User: Here are a target, the UPF0102 protein EDM74_11355 from Armatimonadota, and a starting nanobody.

Target: MPNLRRVGREAEDRAAAYLESLGYTVIARRFQARHGEIDLVALDGATMVFVEVKMRRGAESHPEDAVDRTKKKRIVESAREFLEAYEGPDVEVRFDVVTVASGRLTHLPDAFWPED

Nanobody: DVQLVESGGGLVQPGGSLRLSCAASGFTSSLKVMGWFRQAPGKEREFIGAINIGLGYTFYAVSVKGRFTISRDNSKNTLYLQMNSLRPEDTAVYYCAAGGRYDVFNLESYDYWGQGTLVTVSS

Predicted starting complex, target first:
């Protein structure tokens, strides 16, 4: 099946390689949920990490440019769908952001929390 | 290369059970995932469930969760699909698939496919 998001695919591939270099195991890419999508899902030991990959152009990325509230909600809902499919050992859950800009990669572990 | 051979398909009444087997042979040490897909006539291939081989984690489509169980015999490189409480809508050709990436949901993870085994659920 063709990948319709090929513009961001390179950034996602770089983020996945980076996480693997840290010892994470990437177990899903571009997981399609009912009302959203998760760019990467990885395991960091007993922690299941849901990763949002952001691509920046031109200007230097700023850590305070966090994922907005609406998108956070969609990512959290999509993570719940992923966990419904999952049948394995209990995991802790974490949400990370990886920003890719002009050959630089910034990883923000535990960048946001589910609210409500 | 890896070769996958499914077996165990057949005709079964609604509410019945079947167990499918998928024997993997060849260069199997590179495999990271094995899974089951199905394709009913006139429909697209549908993910059923999969196991991440190294980690042992399983994943199921919502449509089969609670009725189907995946297991693997590591010593024989054989993947099983236990199908219980079968319904007419489960009628399909069932395919075993395997690949060298951990992502169980992405079709690109599955480099090797079997020829399929037909399951017919009918009174």
């Amino acid at each position: 099946m063709p990948n319709l998001r090929r513009v961001g695919r390179e950034a996602e591939d770089r983020a996945a390689a980076y996480l693997e270099s840290l010892g994470y195991t990437v177990i899903a890419r571009r997981f399609q949920a009912r009302h959203g999508e998760i760019d990467l899902v990885a395991l960091d030991g007993a922690t299941m990490v849901f990763v949002e990959v952001k691509m920046r152009r031109g200007a230097e990325s700023h850590p305070e440019d966090a994922v907005d509230r609406t998108k956070k909600k969609r990512i959290v809902e999509s993570a719940r769908e992923f966990l419904e499919a999952y049948e394995g050992p209990d995991v802790e859950v974490r949400f990370d952001v990886v920003t890719v800009a002009s050959g630089r990669l910034t990883h923000l572990p535990d960048a946001f929390w589910p609210e409500d | 290369d890896v070769q996958l051979v499914e077996s165990g398909g057949g005709l079964v009444q609604p509410g019945g059970s079947l167990r499918l087997s998928c024997a993997a042979s060849g260069f199997t040490s590179s495999l990271k995932v094995m899974g089951w897909f199905r394709q009913a006539p006139g429909k697209e291939r549908e993910f059923i469930g999969a196991i991440n081989i190294g980690l042992g984690y399983t994943f199921y489509a919502v449509s089969v969760k609670g009725r189907f169980t995946i297991s693997r015999d590591n010593s024989k490189n054989t993947l099983y699909l236990q199908m219980n409480s079968l319904r007419p809508e489960d009628t399909a050709v069932y395919y075993c698939a395997a690949g060298g990436r951990y992502d169980v949901f992405n079709l690109e993870s599955y480099d090797y496919w079997g020829q399929g085994t037909l399951v017919t659920v009918s009174s």

How does the nanobody sit?

Model: Its CDR2 residues Y57 and F59 cover a hydrophobic patch around target L43, F82, A85 and Y86, while its T58, Y60 and K65 hydrogen-bond to the target backbone between E84 and E87. CDR3 lies along the target strand from T25 to F31. Numbering is sequential along each chain, not by an antibody scheme. All structures and outcomes here are computed, and none is confirmed by experiment.

User: What happens in the first round, with Y57F, T58V and F59T?

Model: Y57 rests on target L43, Y86 and P89, T58 hydrogen-bonds to target E87, and F59 covers target F82, A85 and Y86. Predicted affinity falls sharply, leaving no reliable pose. Threonine may be too small to replace the ring, though no mutation is isolated.

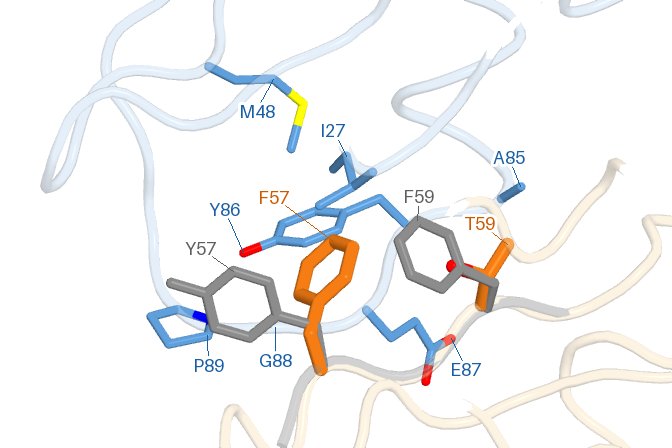
Y57F and F59T are overlaid on the earlier pose near target A85, Y86 and P89, with old side chains gray, new ones orange and target residues blue. These views use one predicted model apiece and draw its polar contacts as dashes; the text follows the consensus of the predictions, so the two can differ.

User: And Y102I with F105M?

Model: Y102 touches target T25 and I27, and F105 sits against target F31, F82 and A85. The pair comes out behind the start in the prediction, and its placement is uncertain. Losing both rings plausibly weakens CDR3's packing.

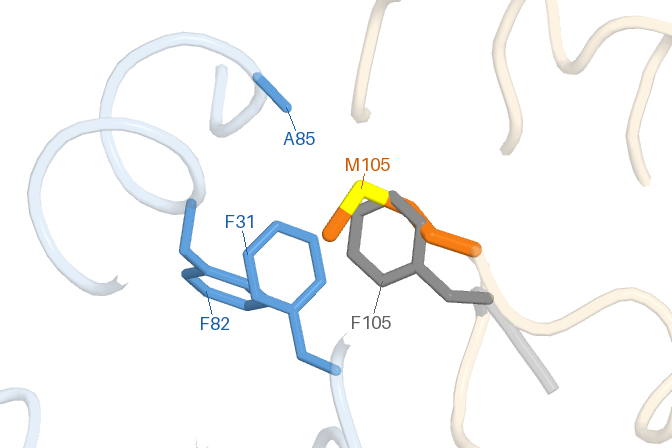
F105M is shown with target F31, F82 and A85.

User: What about D103P and E108D?

Model: D103 contacts target A28 and the R29 backbone, while E108 forms a salt bridge with target R9. The modelled interface deteriorates badly, with no dependable pose. Proline may distort the loop, and aspartate may not reach R9.

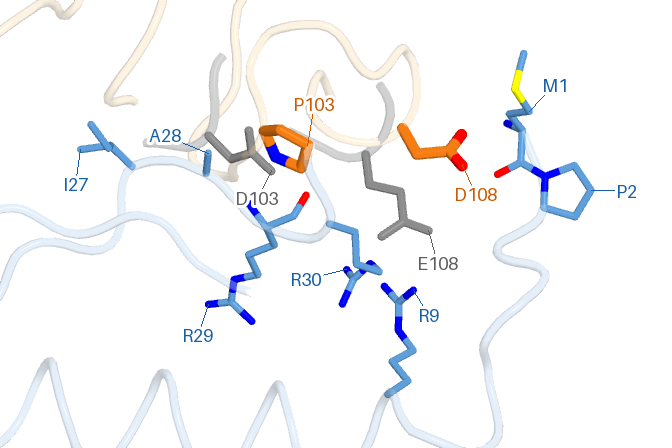
D103P and E108D are overlaid on the earlier pose near target R9, A28 and R29.

User: How do Y57R and T58K fare?

Model: They replace the tyrosine on target L43, Y86 and P89 and the threonine bonded to target E87. The variant is predicted to bind far worse and cannot be placed confidently. Long, charged side chains probably suit this patch poorly.

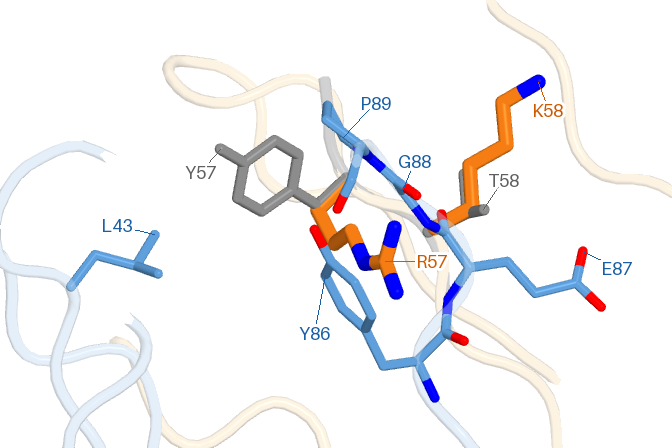
Y57R and T58K are overlaid on the earlier pose near target L43, Y86 and E87.

User: And Y57W with F59I?

Model: The original rings share target Y86 and cover the patch around it. The change is predicted to be neutral, so the start remains the current lead. W57 trades target P89 for I27, and I59 keeps the phenylalanine's partners, suggesting some tolerance for other hydrophobic shapes.

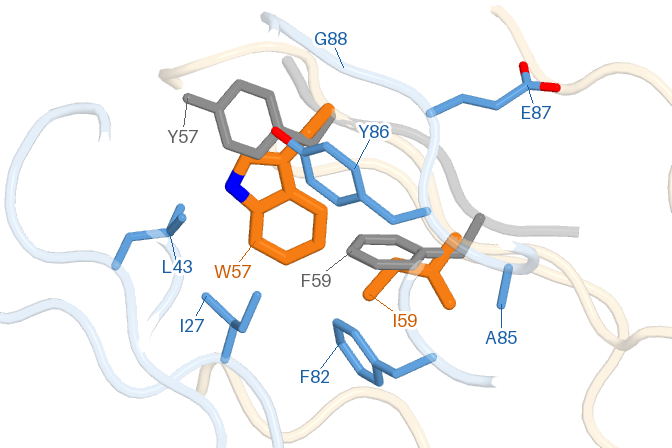
Y57W and F59I appear beside target I27, L43, F82 and Y86.

User: What do L55T and F105W do?

Model: L55 grazes target T25, I27 and L43, whereas F105 nestles against target F31, F82 and A85. Predicted affinity falls steeply. No clear pose emerges, but tryptophan may be too bulky for the site.

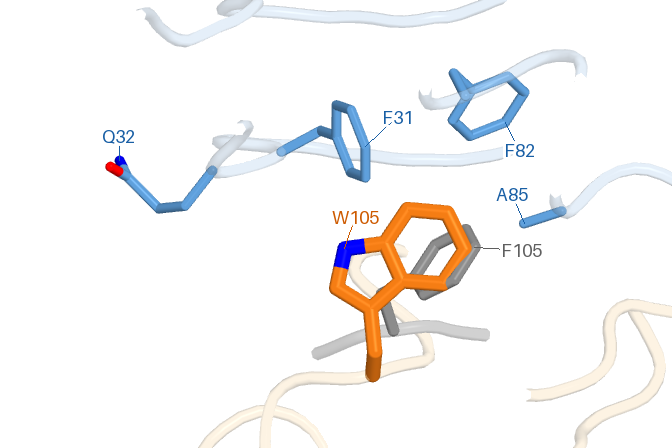
F105W is drawn with target F31, F82 and A85.

User: How about F59L and Y102F?

Model: F59 lies on target F82, A85 and Y86, and Y102 on target T25 and I27. Together the mutations are predicted to be strongly deleterious. Without a trustworthy pose, contacts cannot explain why.

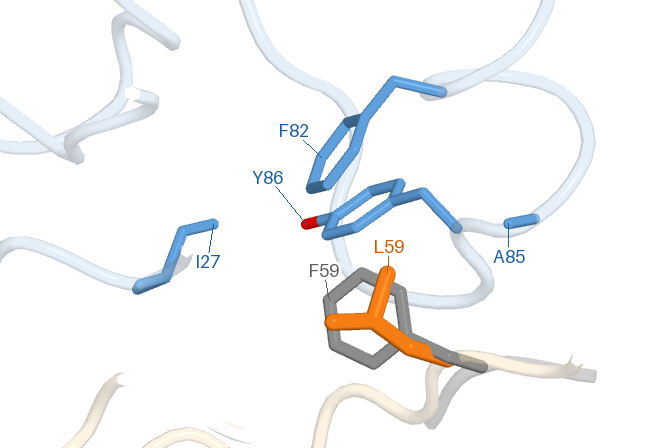
F59L is shown among target I27, F82, A85 and Y86.

User: And T58H with D103I?

Model: T58 and D103 hydrogen-bond to the target backbone at E87 and R29, respectively. This design is predicted to bind worse, and its pose is unresolved. The small polar side chains may help seat the starting loops.

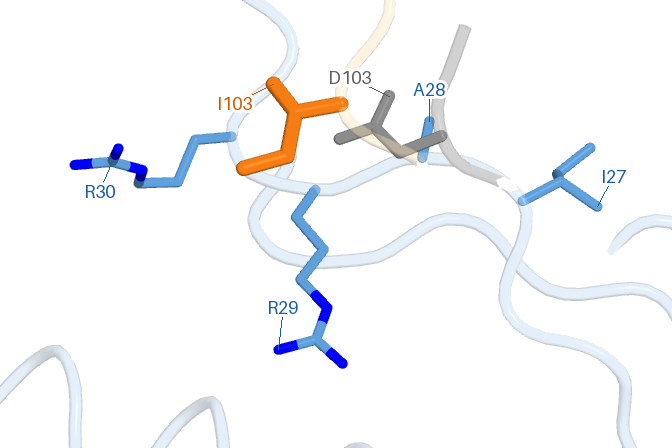
D103I appears beside target I27, A28 and R29.

User: What comes of N52L and N106H?

Model: N52 has no stable partner, and N106 only brushes target R29 and R30. The modelled interface improves greatly, making this the current lead. L52 now meets target I27, while H106 leans on target R30 and bonds to the R29 and R30 backbone. Engaging two nearly idle positions apparently outweighs the loss of binder D103's contacts.

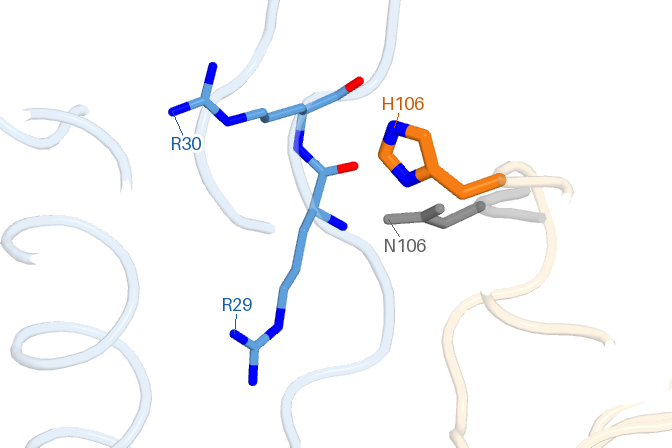
N106H is shown with target R29 and R30.

User: On that background, what about Y102R and F105H?

Model: Y102 still touches target T25 and I27, and F105 target F31, F82 and A85. The variant comes out far behind in the prediction. It docks differently, with R102 against target D110 and W113, and H105 skimming target D90. Polar replacements presumably cannot hold the hydrophobic site.

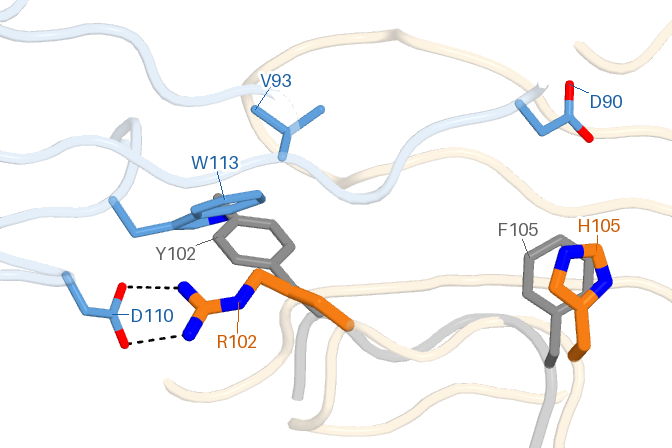
Y102R and F105H appear near target D90, D110 and W113, with the old binder overlaid on the new pose.

User: And L55I with F105Y?

Model: L55 has marginal contact with target L43, while F105 occupies its site at target F31, F82 and A85. Predicted affinity falls a long way, and no pose is convincing. That nonpolar site may not accommodate a hydroxyl, although L55I could contribute.

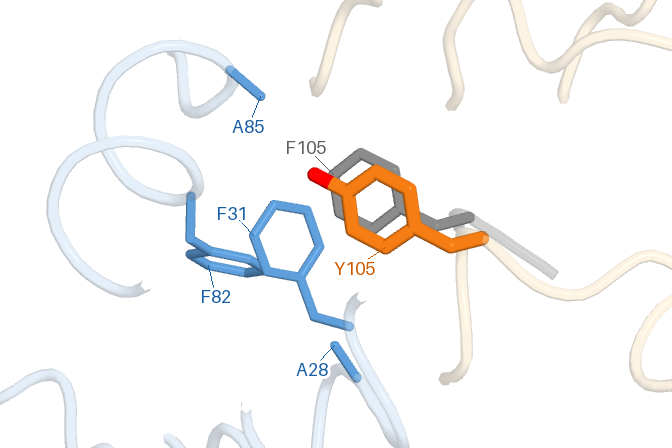
F105Y is drawn among target A28, F31, F82 and A85.

User: What happens with R101E, Y102F and V104G?

Model: R101 lacks a steady contact, Y102 lies on target T25 and I27, and V104 just reaches that I27. Predicted affinity rises, and all three join the current lead. E101 forms a salt bridge with target R9. F102 moves onto target A28, F31 and F82 and pairs with the R29 backbone. Glycine may let the loop resettle, and glutamate should suit the arginine-rich surface. Y102F also featured in a losing round, so its companions seem to matter.

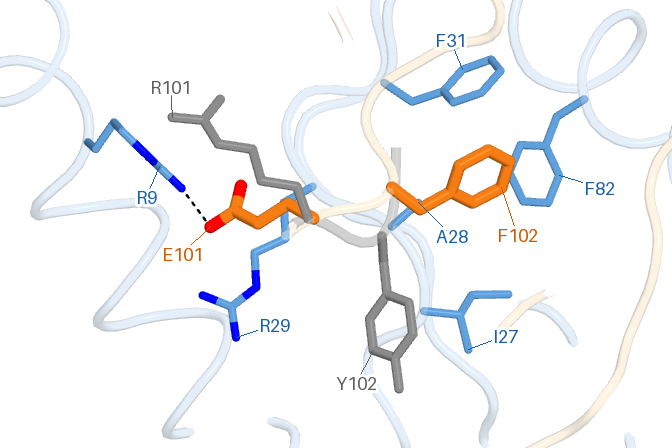
R101E and Y102F appear near target R9, F31 and F82, with the old binder overlaid on the new pose.

User: How do F59W and D103N fare?

Model: F59 covers target F82, A85 and Y86, and D103 now has a salt bridge to target R5 and a backbone bond to target Q32. The pair is predicted to be beneficial and is carried forward. W59 keeps the old partners, adds target I27 and hydrogen-bonds to the F82 backbone. N103 retains only the Q32 bond, and binder E101 gains a salt bridge to target R29. Tryptophan's larger ring and its NH offer a likely explanation, though N103 may share the credit.

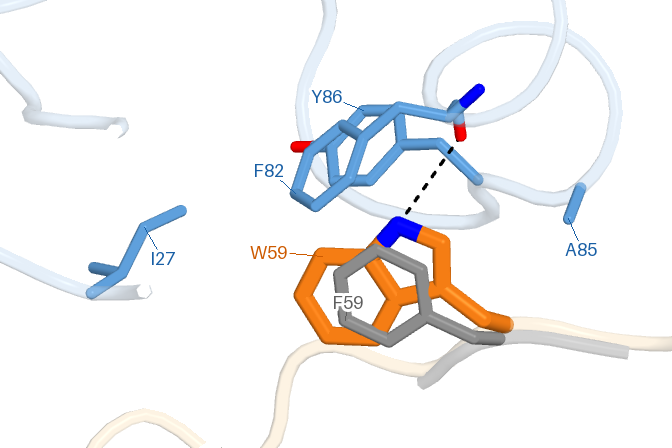
F59W is shown with target I27, F82, A85 and Y86.

User: And Y57L with W59L?

Model: Y57 spans target L43, Y86 and P89, while W59 links target I27 to F82, A85 and Y86. The modelled interface deteriorates. L57 keeps only Y86, and L59 loses I27 and the hydrogen bond, so leucines seem to underfill the patch.

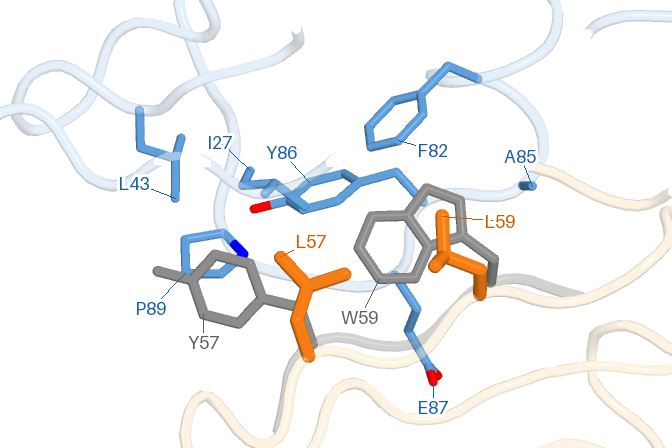
Y57L and W59L appear beside target I27, L43, F82 and Y86.

User: What about L52W, T58I and N103T?

Model: L52 touches target I27, while T58 and N103 bond to target E87 and Q32, respectively. This comes out behind the current lead in the prediction. W52 adds contacts and both backbone pairings survive, but I58 lacks threonine's side-chain bond to E87, and binder K65 slips off that residue. Those losses may outweigh the gains.

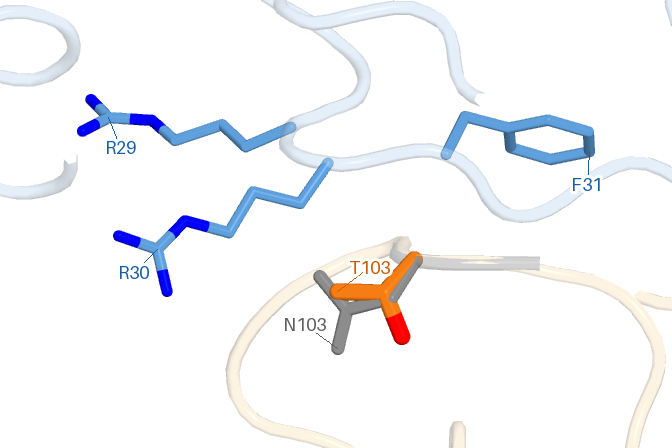
N103T is drawn with target R29, R30 and F31.

User: What do L52F, W59F and G104N do?

Model: L52 and W59 share target I27, W59 also bonds to target F82, and G104 skims target F31 and Q32. The design is predicted to bind much worse. F59 loses I27 and the hydrogen bond, binder F102 leaves target F31 and F82, and binder N103 releases Q32. A side chain at 104 may push CDR3 off the strand.

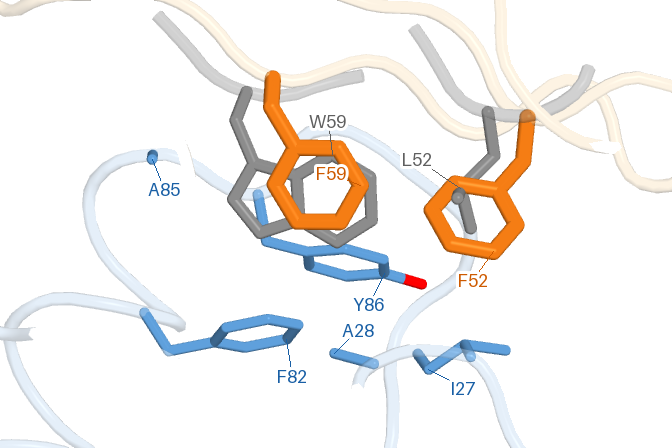
L52F and W59F are shown near target I27, F82 and Y86.

User: And Y57F with N103Q?

Model: Y57 rests on target L43, Y86 and P89, and N103 pairs with target Q32. Predicted affinity holds about level, and the current lead stays. These contacts all persist, suggesting that 57 works through its ring and 103 through its backbone.

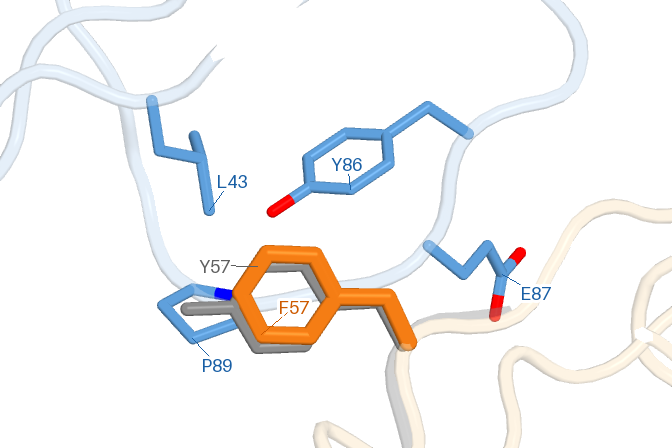
Y57F appears with target L43, Y86 and P89.

User: How about W59Y, F102Y and F105I?

Model: All three old rings converge on target F82, and both phenylalanines also touch target F31. The modelled interface deteriorates severely, with no credible pose. Reshaping the whole aromatic cluster probably spoils its fit.

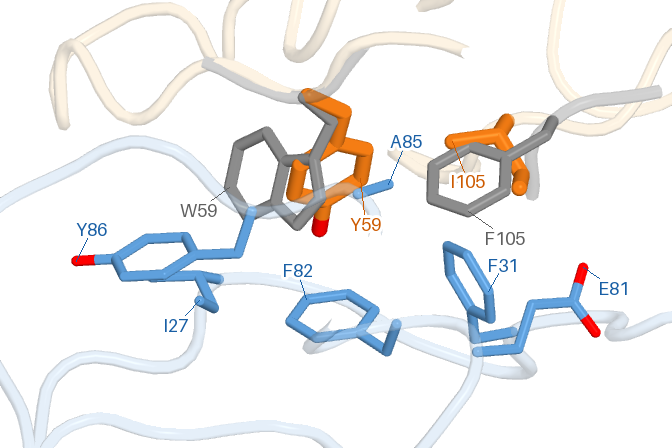
W59Y and F105I are overlaid on the earlier pose near target F31, F82 and A85.

User: And N103D, G104Q and F105R?

Model: N103 bonds to target Q32, G104 grazes target F31 and Q32, and F105 presses on target F31, F82 and A85. The combination is predicted to be highly deleterious and has no settled placement. Arginine would bring charge into a nonpolar site, and glutamine may crowd the loop.

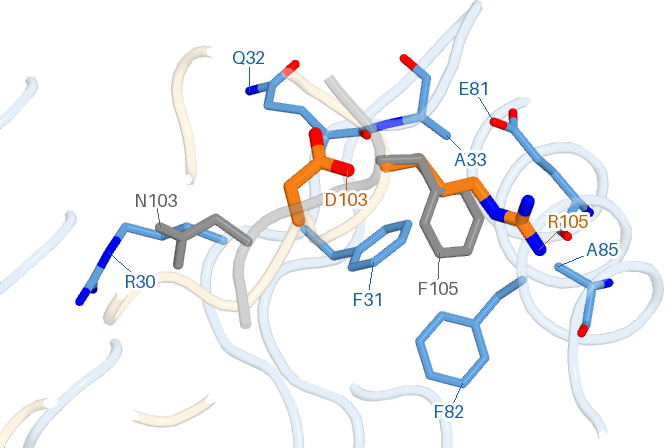
N103D and F105R are overlaid on the earlier pose near target F31, Q32 and F82.

User: Which design is best overall, and what does this target want?

Model: The best carries N52L, F59W, R101E, Y102F, D103N, V104G and N106H. It is predicted to bind far better than the start, with a confidently modelled interface.

Its sequence: DVQLVESGGGLVQPGGSLRLSCAASGFTSSLKVMGWFRQAPGKEREFIGAILIGLGYTWYAVSVKGRFTISRDNSKNTLYLQMNSLRPEDTAVYYCAAGGEFNGFHLESYDYWGQGTLVTVSS

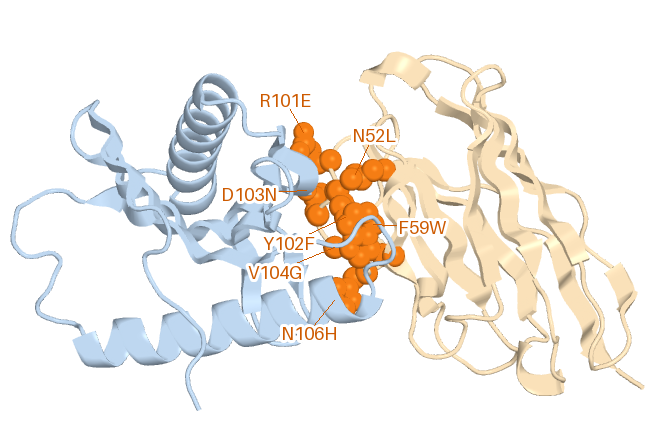
The final complex shows the target in pale blue and the binder in pale orange, with side chains changed from the start as orange spheres.

The predictions favor an aromatic core of binder W59, F102 and F105 around target F82, flanked by a ring at 57 and by L52 on target I27. They also favor hydrogen bonds to the target backbone from binder T58, Y60, K65, F102 and N103. In CDR3 they prefer an acid at 101 facing target R29, glycine at 104, and H106, which ends up against target Q32.

They disfavor positive charges at binder 57 and 58, smaller replacements for W59, and changes to F105, where every substitution is part of a losing design. Because the mutations always come in groups, each single-position preference remains an inference.